# A nanobody against a dinitrogenase iron-molybdenum cofactor biosynthesis domain-containing protein

Target sequence: MKIAVASEKNDIKAEIYPTAGRAPYYLIFEDKKLIKSIKNPFAIGGGGAGYGVIQMLSNENVDLVISGNFGPNMITVLKEKEMKYTIIDYTAKSRSRSKAIA

Starting nanobody: QVQLVESGGGSVQAGGSLRLSCAASGQTSSILIMGWFRQAPGKEREGVAALLAEVGLTYYADSVKGRFTVSLDNAKNTVYLQMNSLKPEDTALYYCAALPILDFSSGGLELFLYWGQGTQVTVSA

Predicted structure:
Amino acid sequence: MKIAVASEKNDIKAEIYPTAGRAPYYLIFEDKKLIKSIKNPFAIGGGGAGYGVIQMLSNENVDLVISGNFGPNMITVLKEKEMKYTIIDYTAKSRSRSKAIA
Amino acid sequence: QVQLVESGGGSVQAGGSLRLSCAASGQTSSILIMGWFRQAPGKEREGVAALLAEVGLTYYADSVKGRFTVSLDNAKNTVYLQMNSLKPEDTALYYCAALPILDFSSGGLELFLYWGQGTQVTVSA
Repeated sequence: MKIAVASEKNDIKAEIYPTAGRAPYYLIFEDKKLIKSIKNPFAIGGGGAGYGVIQMLSNENVDLVISGNFGPNMITVLKEKEMKYTIIDYTAKSRSRSKAIA
Repeated sequence: QVQLVESGGGSVQAGGSLRLSCAASGQTSSILIMGWFRQAPGKEREGVAALLAEVGLTYYADSVKGRFTVSLDNAKNTVYLQMNSLKPEDTALYYCAALPILDFSSGGLELFLYWGQGTQVTVSA
């Protein structure tokens, strides 16, 4: 299983990034080991970051993406590409934002 | 398949520290995320800190960043929450929870299948 984690830094001690599309880095793990670190080329720029990130991670054969949260457009693309995801921001503030977007 | 038991709660004055423990037993190798949650009277249960069990990356609520640290001792299958600089607002029932790997299911909070009984933390002014 290959897991991509949205990260604030190129460092396994970094915190997981709160929003997937604009994460500065993606850390890719396989068998509990960091196998690749990617500076996210979509972190800055116009729209379509979510699609670009997912396509990038699909090309890396990622099975699961982990981030604090995912935007609704990005979740739609994840589902279309059959890429699994896990949200790790379980704060009440995060749940309120998610309900407002849905 | 997984049982979680919290300990370490208690009463402390503001500015004090407590360390919560969560001992996991059963099929612990299938755990993806270990999380600490809290619920104060009249409020929704909220996530405080989480740890990606296999690789150690963490996530914290803004209200506890810099004060709380989550860690895992794989040899003991025990997750800790070190709580420093405690405030009266941290008073709550604290729960440990585990999110197992389930055929690559997508989601979030609803994927936490295993919960501890909770341990009370009370911070007086």

## The site

The site on this cofactor biosynthesis protein combined hydrophobic strand residues with neighbouring loops and a short helix. The nanobody's CDR2 covered target Val5, Ile16, Leu27, Phe29 and Ile88, CDR3 ran along target Tyr85 and Ile87, and the framework met target Tyr90 and Arg95. Numbering is sequential along each chain, without an antibody scheme.

All structures and effects were computed rather than measured. Each variant was compared with the working design, the best so far, and replaced it only if predicted to be better. Substituted residues belong to the binder, and the partners they touch belong to the target.

## Y59P, S106G and G108I

Tyr59 in CDR2 lay against Ile16, Pro18, Gly68 and Ile88 and hydrogen-bonded to Asp89. In CDR3, Ser106 bonded to the Tyr85 backbone, and Gly108 grazed Ile87 and Tyr90. Predicted engagement waned sharply with Y59P, S106G and G108I. No reliable binding mode emerged, plausibly because a broad aromatic surface and hydrogen-bonding groups were removed together.

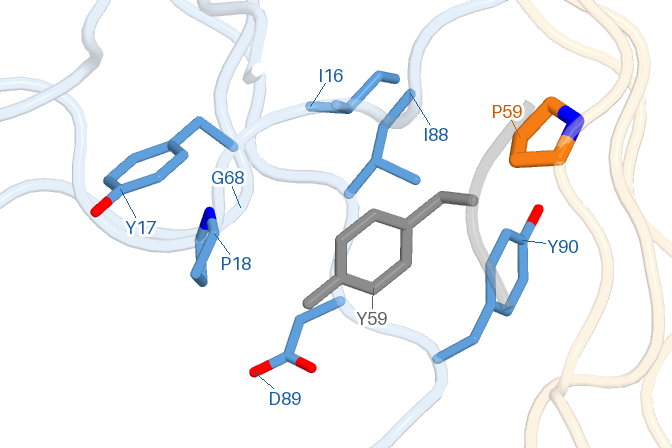
Y59P near target Ile16, Pro18, Ile88 and Asp89, with the old side chain gray, the new one orange and target residues blue. The close-ups each come from a single predicted structure, whose polar contacts are dashed; the text follows the consensus of the predictions, so the two can differ.

## Y59F and S105D

Y59F removed the hydroxyl from the Asp89 partner, while S105D put a charge where CDR3 brushed Tyr85 and Thr86. The pair was predicted to weaken binding greatly. The complex could not be modelled confidently, and either the missing hydroxyl or the new carboxylate could have been responsible.

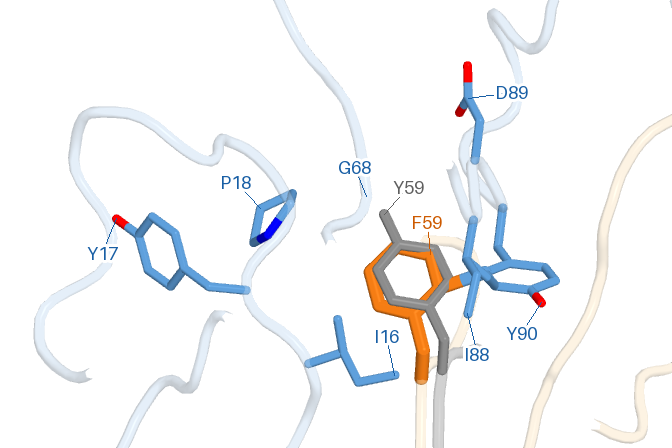
Y59F near target Ile16, Pro18, Ile88 and Asp89.

## F104A and G108S

Phe104 in CDR3 rested on Met1 and Lys84, and Gly108 made only glancing contacts. Judged against the working design, the F104A/G108S variant's modelled hold was looser. Ala104 scarcely reached Lys84, Ser108 met Tyr85, and the binder shifted, losing the bonds from its Glu44 and Arg45 to target Arg95. Those distant losses may have mattered as much as the ring.

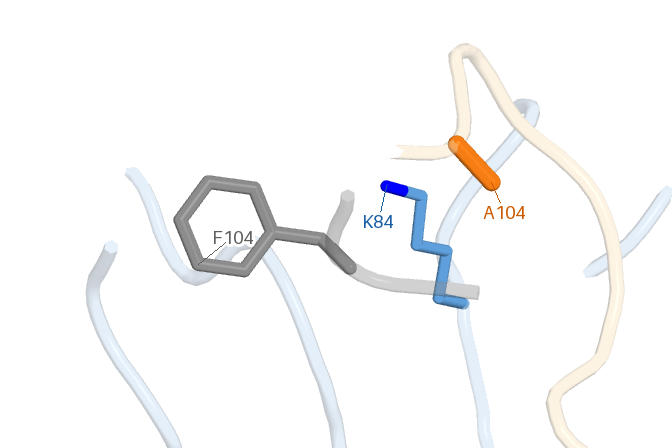
F104A near target Lys84, with the old binder laid onto the new pose.

## T58I and G108I

Thr58 in CDR2 formed a backbone-to-backbone hydrogen bond with Ile16, and Gly108 sat near Ile87 and Tyr90. Adding T58I and G108I was expected to make binding much weaker. No dependable pose was found. Both G108I variants had behaved this way, suggesting little room at 108, although the substitution was never isolated.

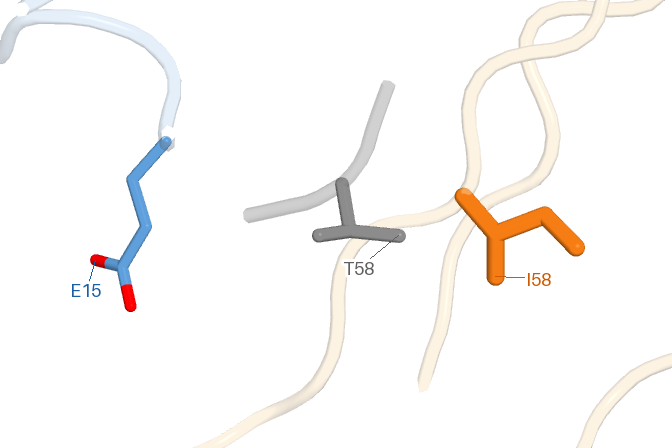
T58I near target Glu15.

## L57I and G107K

Leu57 in CDR2 occupied a hydrophobic patch of Val5, Ile12, Ile16, Leu27 and Phe29, while Gly107 in CDR3 paired with the backbones of Tyr85 and Ile87. With L57I and G107K, computed engagement fell steeply. The binder's placement became uncertain. Isoleucine branches close to the backbone and may have fitted poorly, or lysine may have disturbed the pairing.

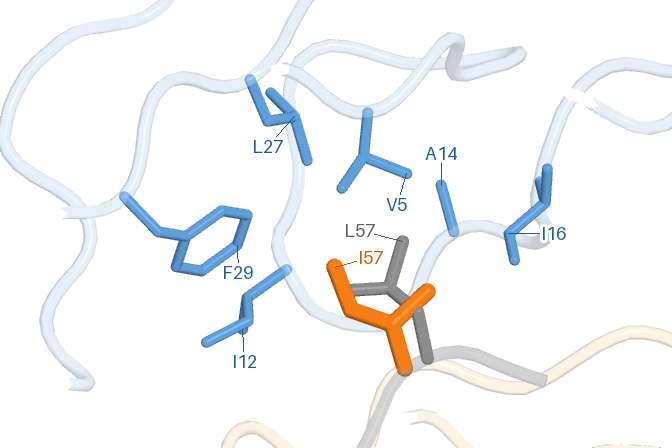
L57I among target Val5, Ile12, Ile16, Leu27 and Phe29.

## T58F, L99N and F112M

Thr58 bonded to Ile16. In CDR3, Leu99 skimmed Thr86 and Tyr90, and Phe112 leaned on Tyr90. T58F, L99N and F112M were predicted to weaken binding severely. Without a credible pose, contacts could not explain why.

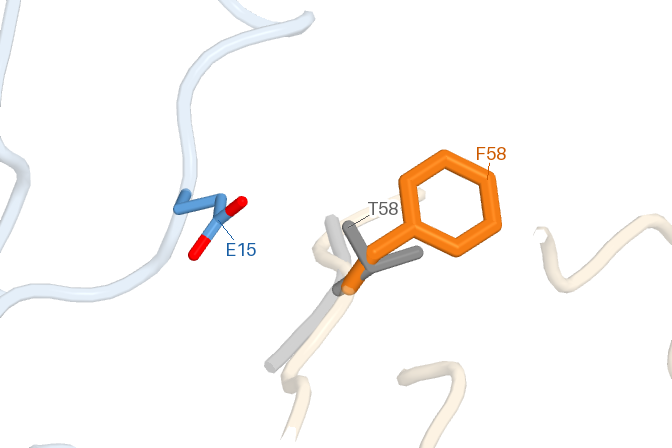
T58F near target Glu15, with the variant laid onto the earlier design's pose.

## L57M

L57M alone altered the leucine in the hydrophobic patch. The variant's modelled hold was firmer, and it became the working design. Met57 retained Val5, Ile16, Leu27 and Phe29, though not Ile12, and binder Tyr60 gained a backbone hydrogen bond to target Glu15. The flexible, unbranched side chain probably let CDR2 settle more comfortably.

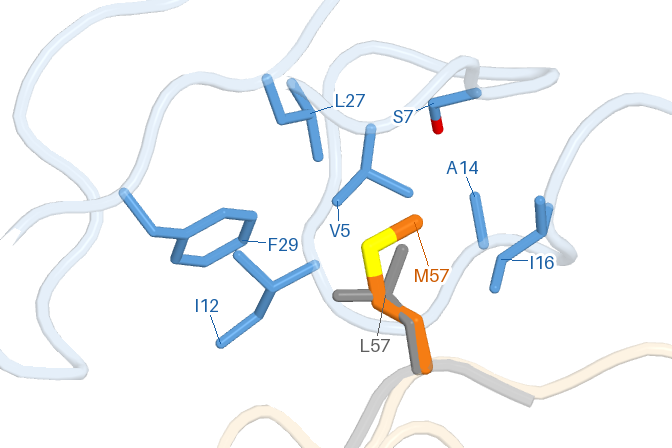
L57M among target Val5, Ile12, Ile16, Leu27 and Phe29.

## Y59M and S105D

Tyr59 still bonded to Asp89, and Ser105 lightly touched Lys84 and Tyr85. Adding Y59M and S105D was expected to make binding far weaker. In a shifted pose, Met59 kept most hydrophobic partners but lost Asp89, Asp105 found no lasting contact, and binder Phe112 left target Tyr90. Every replacement of Tyr59 had removed its hydroxyl, a plausible common cause, though S105D accompanied two of them.

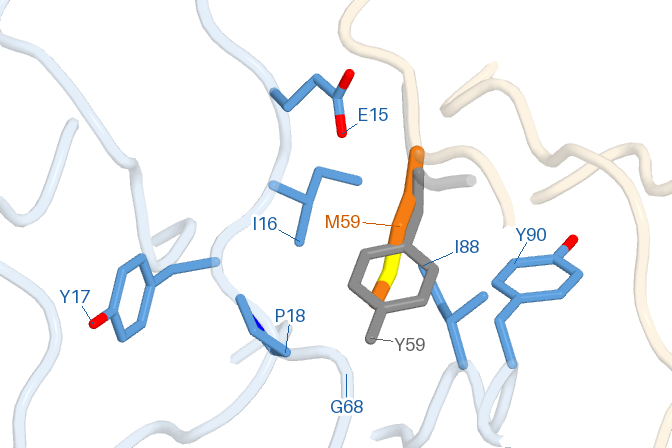
Y59M near target Ile16, Pro18, Gly68, Ile88 and Tyr90.

## A50I, T58K and F104L

Ala50 in CDR2 sat against Ile88, Thr58 bonded to Ile16, and Phe104 now only grazed Lys84. Predicted engagement waned with A50I, T58K and F104L. Lys58 preserved the backbone bond and Leu104 stayed peripheral, but the binder moved. Ile50 hardly touched Ile88, and binder Ile33 lost it too, suggesting that extra bulk at 50 pushed the surfaces apart.

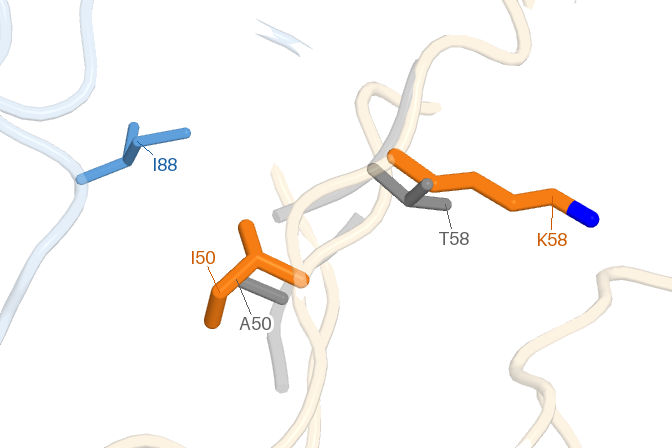
T58K and A50I, shown with target Ile88.

## I33F, S105L and F112V

Ile33 in CDR1 contacted Ile88, Ser105 brushed Lys84 and Tyr85, and Phe112 lay on Tyr90. I33F, S105L and F112V were predicted to weaken binding substantially. Phe33 kept Ile88 and Leu105 remained marginal, but the pose changed and binder Ala50 lost target Ile88. Val112 had no stable partner, probably being too short to reach Tyr90.

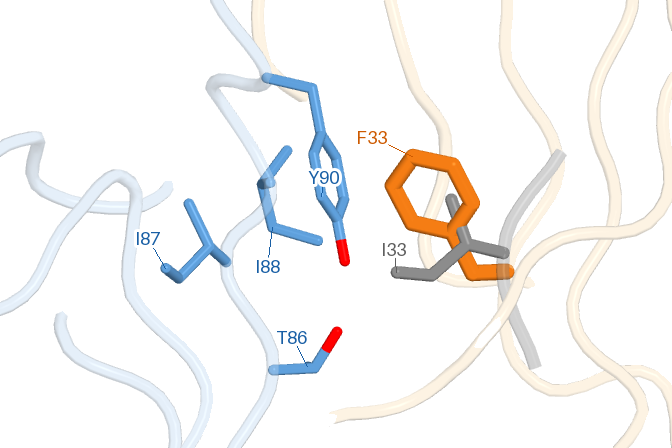
I33F near target Thr86, Ile87, Ile88 and Tyr90.

## E54F, F104V and F112M

Glu54 in CDR2 formed a salt bridge with Lys32, Phe104 grazed Lys84, and Phe112 contacted Tyr90. With E54F, F104V and F112M, the modelled hold was firmer, and all three entered the working design. Phe54 lay against Phe29 and Lys32, Val104 reached Leu64, and Met112 kept Tyr90. Binder Leu52 also gained target Val5 and Ile16. Broader hydrophobic burial may have outweighed the lost salt bridge, though no substitution could be credited alone.

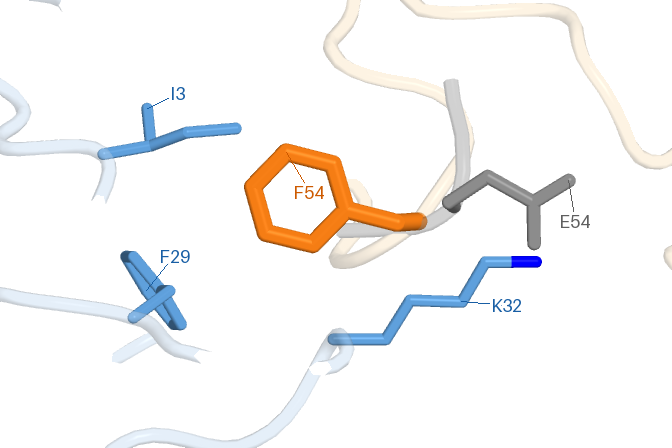
E54F near target Ile3, Phe29 and Lys32.

## T58P and G107I

Thr58 and Gly107 both bound through their backbones, the first to Ile16 and the second to Tyr85 and Ile87. Adding T58P and G107I was expected to make binding tighter, so both were carried forward. Pro58 kept the Ile16 bond and added contact with Glu15, and its ring may have stiffened CDR2 in a suitable shape. Ile107 bonded only to Tyr85, which binder Ser106 no longer held.

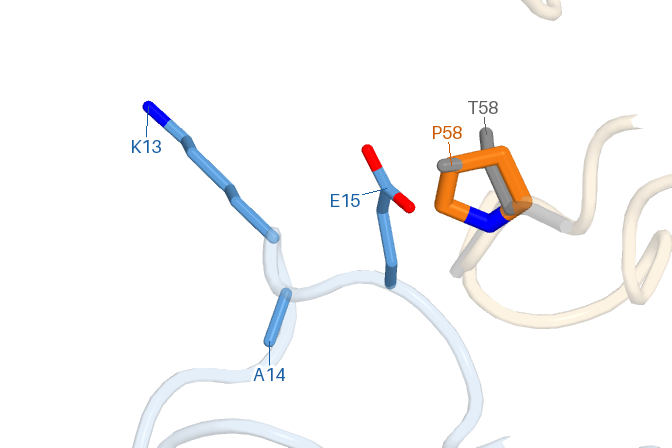
T58P near target Lys13, Ala14 and Glu15.

## L102S and I107G

Leu102 in CDR3 had no persistent partner, and Ile107 bonded to Tyr85 through its backbone. Predicted engagement intensified with L102S and I107G, and the pair joined the working design. Ser102 still made no steady contact, and Gly107 kept the Tyr85 bond. Binder Arg45 gained a hydrogen bond to target Ser96, and binder Asp103 a salt bridge to target Lys99. The benefit seemed indirect, perhaps through a rearranged CDR3.

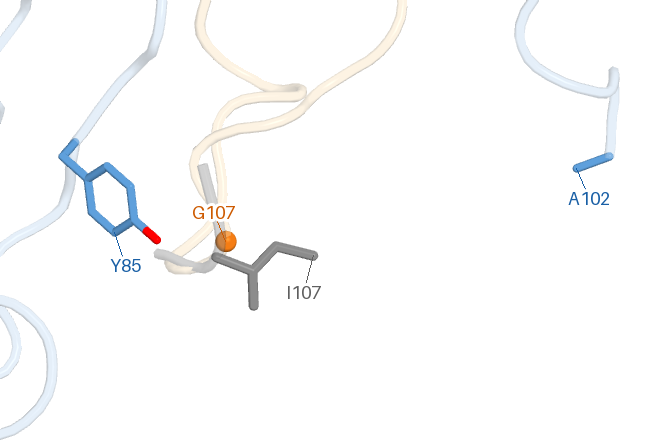
I107G near target Tyr85 and Ala102.

## L32V, M112Y and L113Y

Leu32 in CDR1 touched Ile66. Met112 contacted Tyr90 and paired with the Lys99 backbone, while Leu113 rested on Lys99. L32V, M112Y and L113Y were predicted to weaken binding. Val32 and Tyr113 only skimmed their partners, and Tyr112 kept Tyr90 but lost the backbone bond. Framework contacts with target Lys93 and Ser96 also disappeared, suggesting that the tyrosines fitted poorly against the target's C-terminal segment.

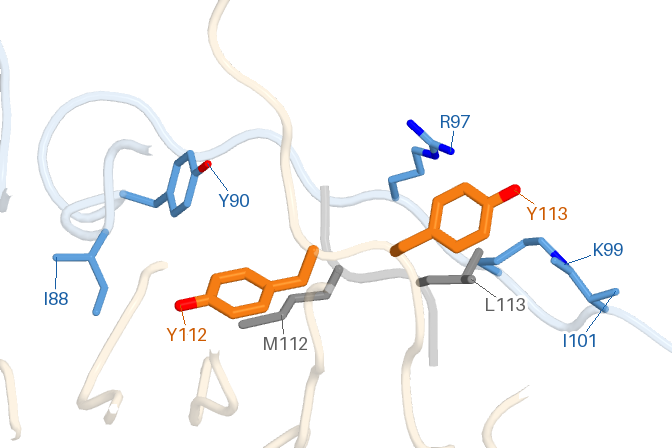
M112Y and L113Y near target Tyr90, Arg97 and Lys99.

## P58T and V104F

P58T and V104F restored two starting residues where Pro58 had engaged Glu15 and Ile16, and Val104 had brushed Leu64, Lys84 and Thr86. The modelled hold was looser. Thr58 kept the Ile16 bond but lost Glu15, and Phe104 merely grazed Lys84. The binder shifted, regaining bonds to target Tyr85 but losing contacts with Lys93 and Ser96. At least one of the replaced residues had apparently helped set the pose.

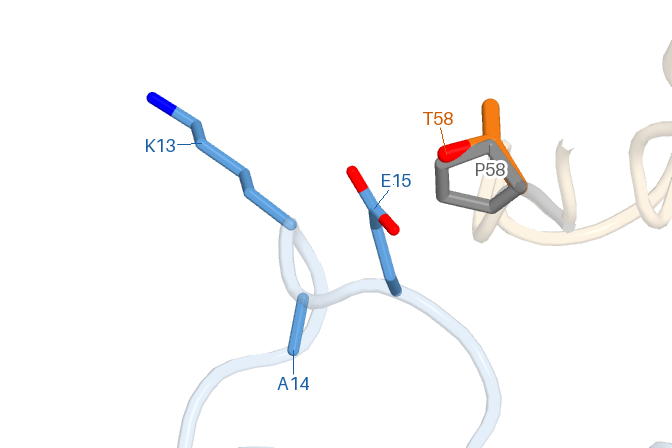
P58T near target Lys13, Ala14 and Glu15.

## M57V and P58F

Met57 by now touched Val5, Ser7, Ile12, Ile16, Leu27 and Phe29, and Pro58 engaged Glu15 and Ile16. Adding M57V and P58F was expected to make binding much weaker. In the altered pose, Val57 only brushed Ala14, and Phe58 lacked the Ile16 bond. Valine was probably too short for the patch, and the bulky ring may have displaced the backbone.

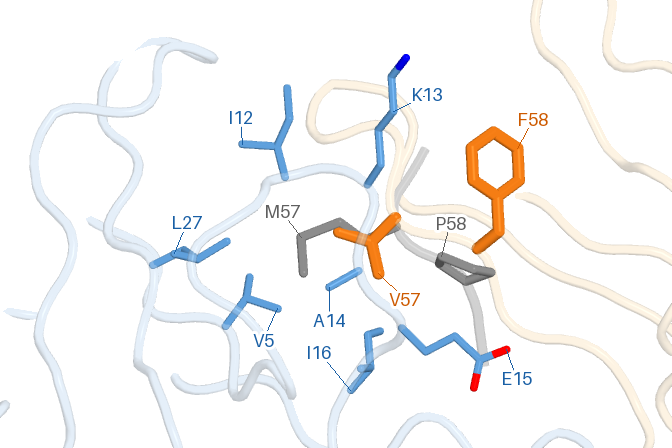
M57V and P58F near target Val5, Ala14, Glu15, Ile16 and Leu27.

## The resulting design

The best design carried E54F, L57M, T58P, L102S, F104V and F112M. It had a confidently modelled interface and was predicted to bind far better than the start.

Its sequence: QVQLVESGGGSVQAGGSLRLSCAASGQTSSILIMGWFRQAPGKEREGVAALLAFVGMPYYADSVKGRFTVSLDNAKNTVYLQMNSLKPEDTALYYCAALPISDVSSGGLELMLYWGQGTQVTVSA

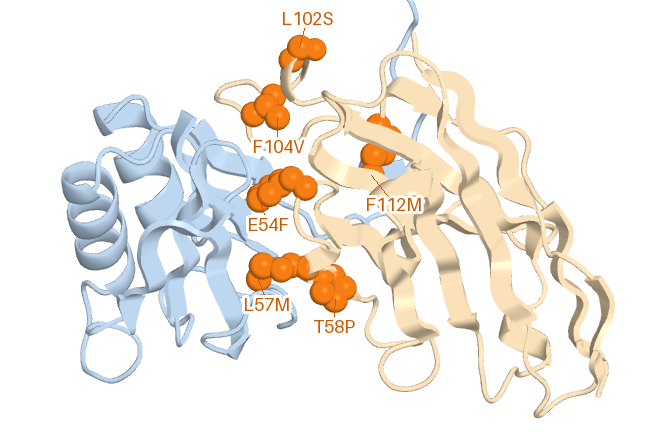
The whole final complex, with the target pale blue, the binder pale orange and side chains that differ from the start as orange spheres.

## What this target wants

The predictions favored hydrophobic coverage by CDR2, held in register by backbone hydrogen bonds. Binder position 57 suited a long, flexible methionine against target Val5, Ile16, Leu27 and Phe29, the only preference established by a lone substitution. Combined changes supported phenylalanine at 54 beside target Phe29, proline at 58 beside target Glu15, and retaining Tyr59 to cover target Ile88 and bond to Asp89.

Elsewhere, the models favored a small Ala50 against target Ile88 and glycines at 107 and 108 along target Tyr85 and Ile87, although isoleucine was tolerated at 107. They also favored valine at 104, serine at 102, and a residue at 112 long enough to reach target Tyr90, such as methionine.

The changes to avoid, all inferred from combinations, were β-branched residues at 57, large side chains at 58, replacement of Tyr59, aspartate at 105, added bulk at 50 or 108, and paired tyrosines at 112 and 113.